Sequence changes in a minibinder against SPARC

Target, SPARC: MKTVLFFLYILGTAVAIPAKKAESSLNEDESSSEGNMGLYSVDSCMNYECKRGHMCKADQQGNPRCVCQDPVTCPPTKLLDQVCGTDNQTYASSCHLFATKCRLEGTKKGHQLQLDYFGACKSIPTCTDFEVTQFPLRMRDWLKNILMQLYESNPEHAGYLNEKQRNKVKKIYLDEKRLLAGDHSIDLLLRDFKKNYHMYVYPVHWQFSELDKHPMDRVLTHSELAPLRASLVPMEHCITRFFEECDPNKDKHITLKEWGHCFGIKEEDIDENLLF

Starting binder: KLSKKEIEKLKAELLRLRPILEESFDAYWDGKLSEKGRKRFLKNYFEYFEITKKLFRAFNGADDDDDDDQ

Co-folded model of the target and the binder:
Amino acid sequence: MKTVLFFLYILGTAVAIPAKKAESSLNEDESSSEGNMGLYSVDSCMNYECKRGHMCKADQQGNPRCVCQDPVTCPPTKLLDQVCGTDNQTYASSCHLFATKCRLEGTKKGHQLQLDYFGACKSIPTCTDFEVTQFPLRMRDWLKNILMQLYESNPEHAGYLNEKQRNKVKKIYLDEKRLLAGDHSIDLLLRDFKKNYHMYVYPVHWQFSELDKHPMDRVLTHSELAPLRASLVPMEHCITRFFEECDPNKDKHITLKEWGHCFGIKEEDIDENLLF
Amino acid sequence: KLSKKEIEKLKAELLRLRPILEESFDAYWDGKLSEKGRKRFLKNYFEYFEITKKLFRAFNGADDDDDDDQ
């Protein structure tokens, strides 16, 4: 009301002098004065950046403020724009998800809300207590065997392994005791891990280094784990629960030590020098 | 920084690849794919993996959002 009152005051009282000040022509400023004040207020948001889920709005004094974006201001959406949140809710777009997160700021629910994967939420079965204990056994066997197939696949995949990685994988590939890819029993996987433990150390490190790219800080975030949540790994439905159990201090970050330990790698074999 | 056009192209490709990989995963894992089929699966797998990383980086490029969620 202050701005409106000042504007009406200027127009009403300053130009209340009959005819003379009512001449709007003298006062391209009059409309310009309100327009200039309004334009300068709008200009305070020009090039003013707000983080995701927020938008700039001038306050009554014309100062820029970041406020939660109203979902109605999100661009028109297509089915392609749908995303799944960690709350297991489908959002029409990432804009809608981050606007919702902003409005929940300061709550546990808002703190926990993140983009989980692109596309509508899938119906994912519950990971049982037994299944979560199986997951690391099947996952580390998968990692070993996908590396073996990358090594075996010549030039089409040469860009997926660098020279140091190829040399490391070669030793595993040529080992005749290597368990081949396939649907193996839990008992076989346990025995193979015990007897041929050395073959699993590098593949576990390799997956960590492939995820730890943004930034390369020896810690995996929720965002860096994204390829595993919607990717095609054995027992995909157990990924979220397994990694929650890998994060014993519940800081939503997984260190290389936590990662290696959860796959059964001995403390002495967890080595940052294997993240090449 | 990815443009809106590039992001839309990456989303479309991600969602195109997902069912292809899901349909072929068991055959790949069980060793039932031909050599050409295995090479195609691996190409699609790593393409999916890299596109997912690019998209999540683009949507979480403001690191402060991730830092606040510790």

All structures and outcomes here were computed, not measured, with each change judged from its predicted interface.

Step 1. Against the target, the L14K+F25I+Y28W+R57Y form was predicted to perform far worse than the starting design, which remained the reference. In binder helix 1, Phe25 had packed against target Trp142 and Leu232 to Pro234, whereas Ile25 reached only Met235. Trp28 lost the tyrosine's hydrogen bond to target Gln149. These losses may have outweighed Tyr57's new contacts with target Ser223 and Pro227, but no replacement was isolated.

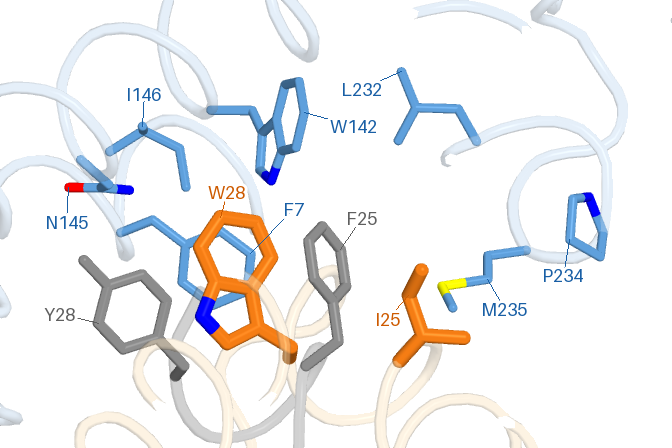
F25I and Y28W near target Trp142, Leu232 and Met235, with old side chains gray, new ones orange and target residues blue. These views use one predicted model apiece and draw its polar contacts as dashes; the text goes by what most predictions agree on, which may be fewer bonds.

Step 2. Here E22A+F49L+L55G+F59E lowered predicted binding. Binder Ala22 could not keep the salt bridge to target Lys122. In binder helix 2, Leu49 lost target Glu210 and Leu211, and Gly55 had no side chain to cover Phe118. Glu59 gained a hydrogen bond to target Ser94, apparently too little to offset the combined losses.

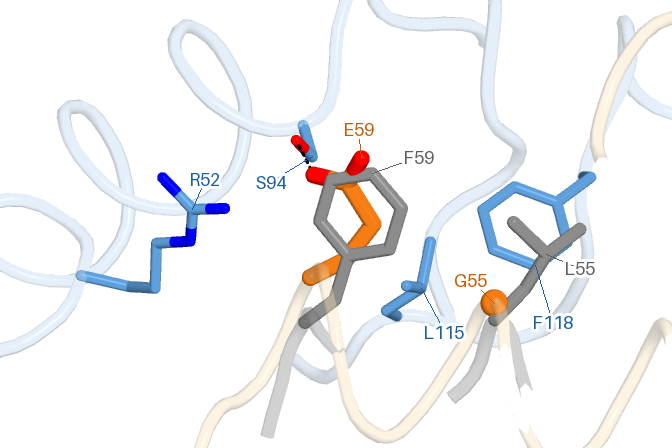
F59E and L55G near target Ser94, Leu115 and Phe118.

Step 3. The T52W variant looked, in the model, like a far worse binder than the reference. Binder Thr52 had sat against target Ala226 and Pro227; tryptophan kept only Pro227. The binder shifted, and its Lys11 and Arg18 lost their holds on target Leu80, Asp81 and Phe118. The large ring probably did not fit, disturbing even the other helix.

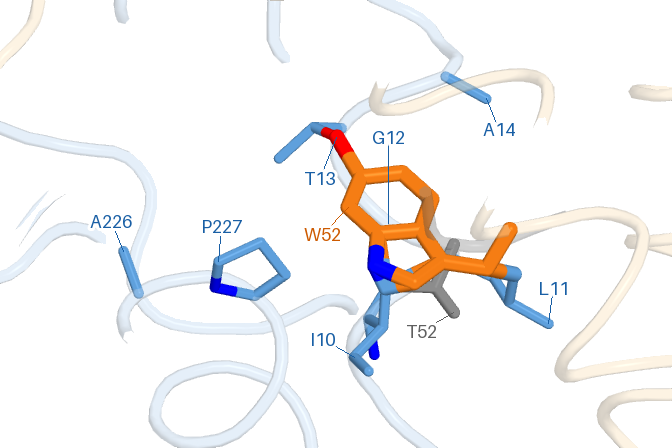
T52W beside target Ala226 and Pro227.

Step 4. With E8D+L21F+K39R+L55I, binding held steady, per the model. The shorter binder Asp8 lost the salt bridge to target Lys78 and lay near the like-charged Asp81, while Arg39 gained a bridge to target Glu152. Binder Phe21 traded target Leu232 for Met235, and Ile55 still covered Phe118. Gains and losses may have cancelled, and the reference stayed.

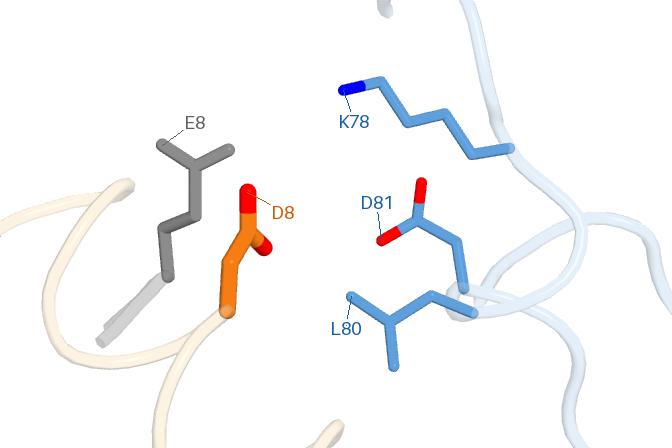
E8D near target Lys78, Leu80 and Asp81.

Step 5. The F46I mutant looked like an improvement in the prediction and became the reference. Like the phenylalanine, binder Ile46 packed against target Leu150 and Tyr160, but it exchanged Trp206 for Ile146 and Gln149. The compact, branched side chain seemed to seat helix 2 better against this target helix. In the shifted pose, binder Trp29 and Tyr45 hydrogen-bonded to target Glu236 and Ser231, respectively, and binder Lys39 paired with target Glu152.

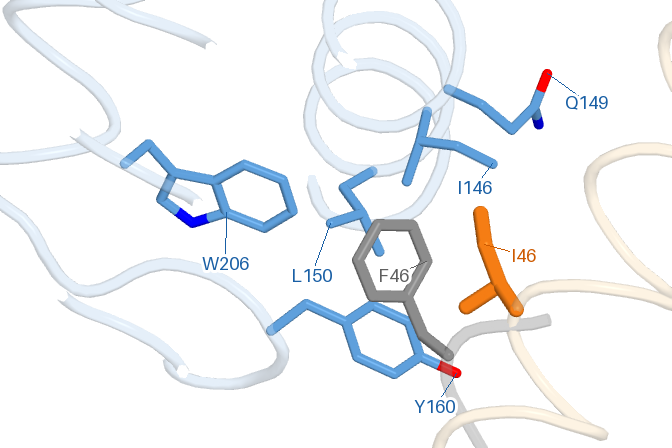
F46I among target Ile146, Gln149, Leu150, Tyr160 and Trp206.

Step 6. For K11L+L15F+Y48E+N60L, the computed verdict was an equivalent binder, and the reference stood. Binder Leu11 gave up the salt bridge to target Asp81 but joined Phe15 in packing against target Phe118. Binder Glu48 hydrogen-bonded to target Ser231 but lost Met235, while Leu60 reached Phe98 and Ser223. The added nonpolar packing may have just balanced the losses.

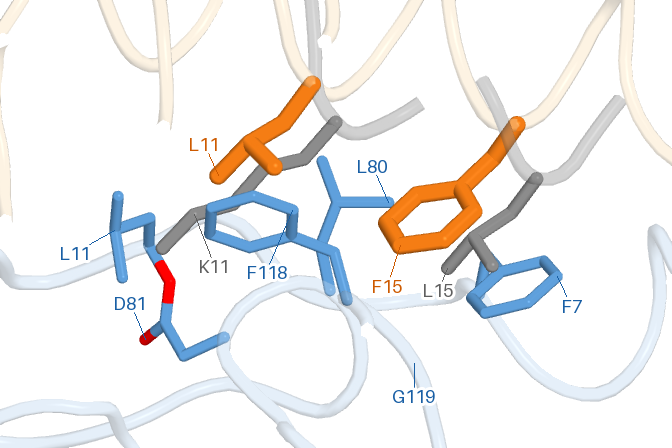
L15F and K11L near target Leu80, Asp81, Phe118 and Gly119.

Step 7. The I46P form was predicted to perform worse than the reference. Binder Pro46 only grazed target Tyr160 and left Ile146, Gln149 and Leu150. The links to target Glu236 and Glu152 gained in step 5 also vanished. Proline was probably too short for this patch and, lacking a backbone amide hydrogen, may have distorted helix 2.

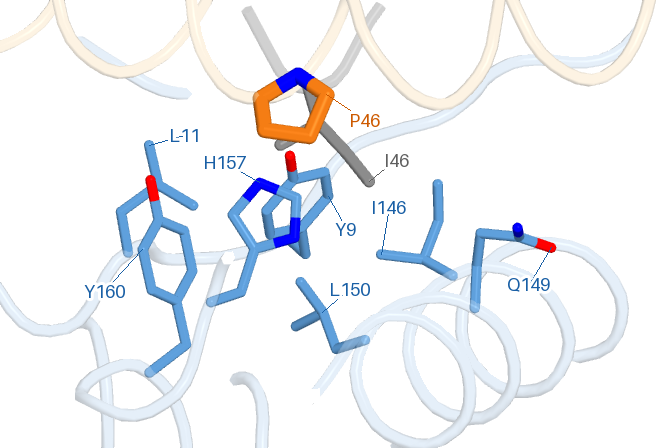
I46P near target Ile146, Gln149, Leu150 and Tyr160.

Step 8. Here K43L kept predicted binding steady and was not carried forward. Binder Leu43 rested against target Gln149 just as the lysine had, suggesting that this contact did not need a positive charge.

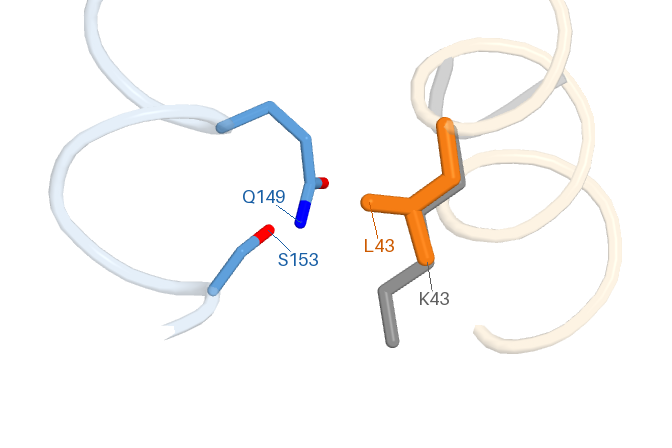
K43L beside target Gln149 and Ser153.

Step 9. The E8D+F25W+N60Y+D66G variant was predicted to be a better binder and became the new reference. Binder Trp25 kept target Trp142, Met235 and Glu236, added Leu232, and hydrogen-bonded to Glu236, which phenylalanine's ring could not do. Binder Tyr60 kept target Arg52, added Ser223 and hydrogen-bonded to His222. Asp8 retained the bridge to target Lys78 this time, while Gly66, in the binder's tail, only brushed the target. The two aromatics were plausible contributors, but neither was tested alone.

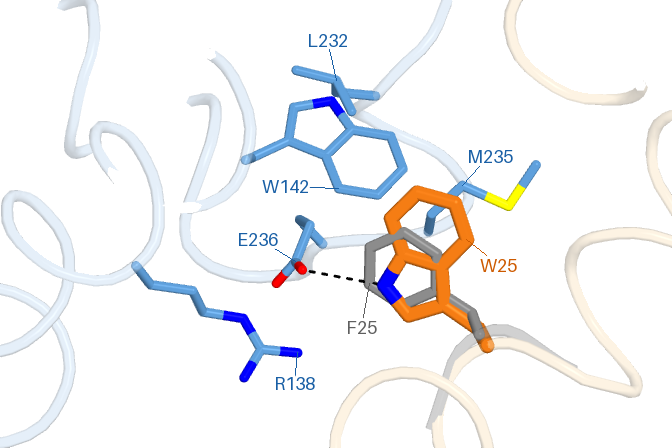
F25W among target Trp142, Leu232, Met235 and Glu236.

Step 10. With L55Y, binding dropped, per the model. Binder Leu55 had packed against target Phe118, whereas tyrosine left that ring and scarcely reached Leu115. Binder Lys4 and Asp8 also lost their salt bridges to target Asp81 and Lys78. Together with the earlier glycine and isoleucine variants, this suggested a preference for a medium-sized aliphatic side chain.

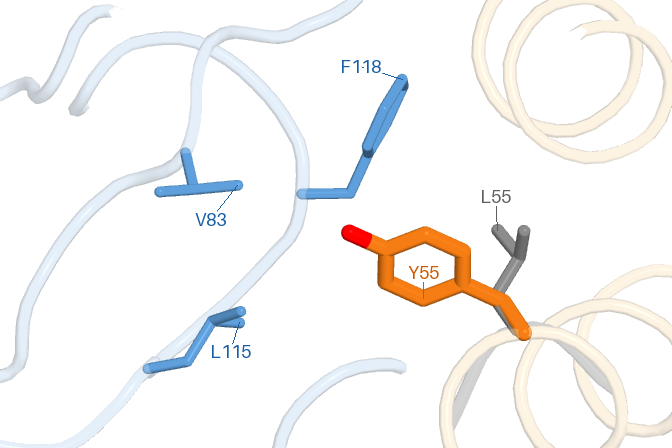
L55Y near target Val83, Leu115 and Phe118.

Step 11. The Y45T mutant looked like a setback in the prediction. Binder Tyr45 had spanned two target helices, touching Trp142 and Ile146 on one and Ser231 and Leu232 on the other. Threonine kept only the first pair and lost the hydrogen bond to Ser231, while binder Phe41 and Leu42 came away from target Trp142. It had a hydroxyl too, but apparently lacked the reach.

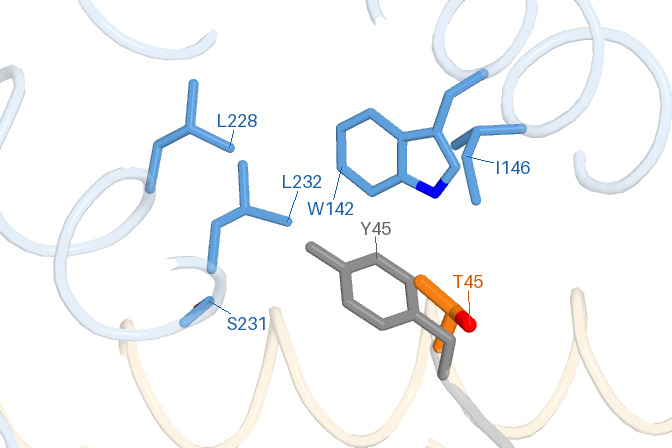
Y45T near target Trp142, Ile146, Ser231 and Leu232.

Step 12. For L14V, the computed verdict was an equivalent binder, so the reference was kept. Binder Leu14 by now only skimmed target Phe118, and valine made no lasting contact, so there was probably little to lose.

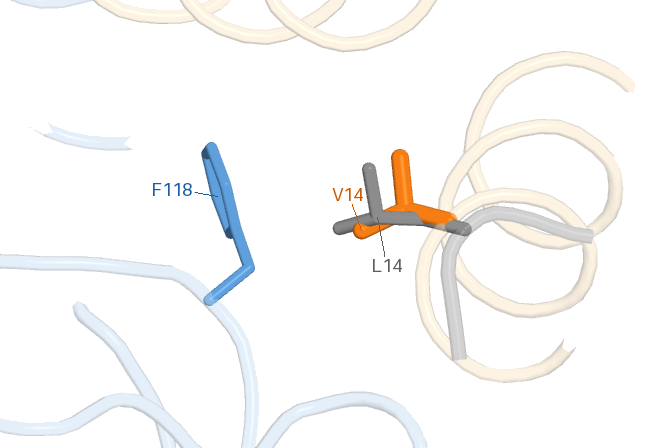
L14V near target Phe118.

Step 13. The R57Q form was predicted to perform on a par with the reference and was not adopted. Binder Gln57 lost arginine's hydrogen bond to target His214, and binder Lys4 lost its bridge to target Asp81. Both links seemed dispensable, perhaps because water competes well for such polar partners.

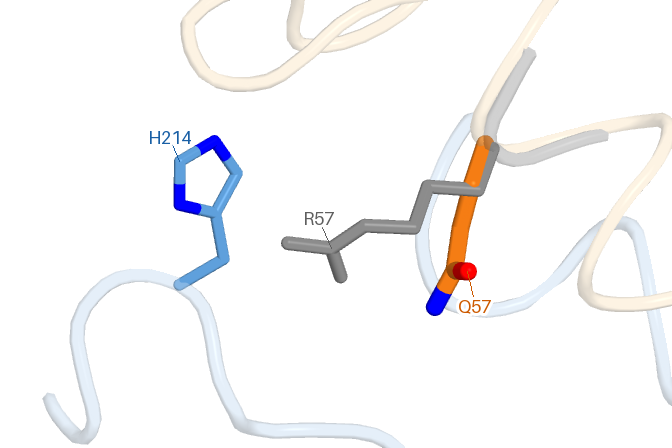
R57Q near target His214.

Step 14. Here D8F+W25D+Y60E+D64Y lowered predicted binding. Binder Asp25 kept only target Met235 and put a negative charge by a largely nonpolar patch and the acidic Glu236. Binder Glu60 lost the tyrosine's contacts, while Phe8 and Tyr64 gave up salt bridges to target Lys78 and Arg52, respectively. Any of these could have contributed.

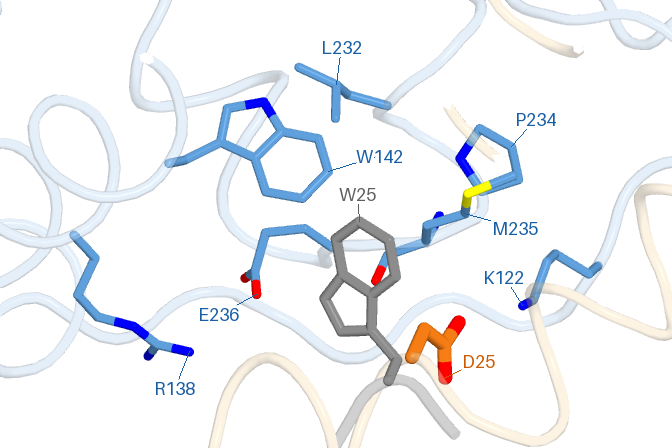
W25D near target Trp142, Leu232, Met235 and Glu236.

Step 15. The L15R+I46F+F56Y+D67A variant looked, in the model, like a worse binder than the reference. Binder Arg15 still touched target Leu80, and Tyr56 kept its packing while adding hydrogen bonds to the backbone of target Leu115 and Asp116. However, binder Ala67 lost the salt bridge to target Lys252, and Phe46 lost Ile146 and Gln149. The reversal at 46 was a likely contributor given step 5, though it was not isolated here.

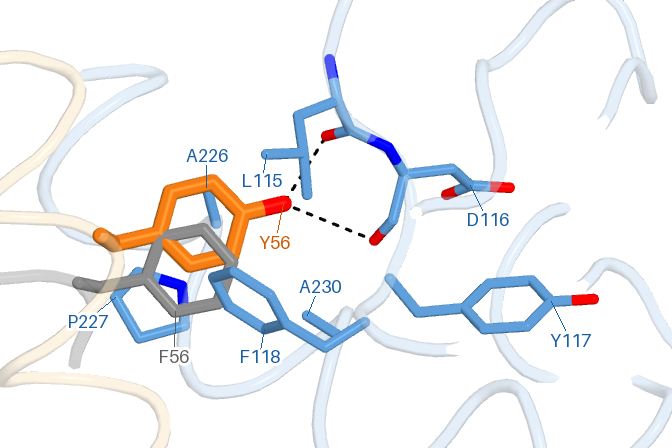
F56Y among target Leu115, Asp116, Phe118, Ala226, Pro227 and Ala230.

The best design overall came from step 9 and carried E8D+F25W+F46I+N60Y+D66G. It was predicted to bind far better than the start, with a confidently modelled interface.

Final binder: KLSKKEIDKLKAELLRLRPILEESWDAYWDGKLSEKGRKRFLKNYIEYFEITKKLFRAFYGADDDGDDDQ

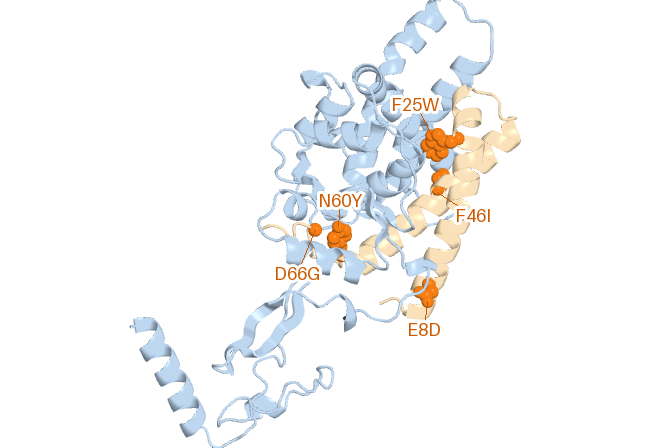
The whole final complex, with the target pale blue, the binder pale orange and the side chains that differ from the start as orange spheres.

The predictions favored closely fitted packing along binder helix 2, where single replacements gave the clearest evidence. Position 45 suited tyrosine, spanning target Trp142 to Ser231, and 46 suited isoleucine against target Ile146, Gln149 and Leu150. Position 52 suited the small threonine beside target Pro227, and 55 a medium aliphatic residue on target Phe118. Less certainly, since they came from combined replacements, the predictions favored large aromatics able to hydrogen-bond at binder positions 25 and 60, facing target Glu236 and His222. Binder Phe49, Phe56 and Phe59 supplied further packing, and the acidic tail paired with target Arg52, Lys101 and Lys252.

Binder positions 14, 43 and 57 tolerated the single replacements tried. The predictions argued against bulky rings at 52 and 55, proline or phenylalanine at 46, a short side chain at 45 and, more tentatively, a smaller or acidic residue at 25.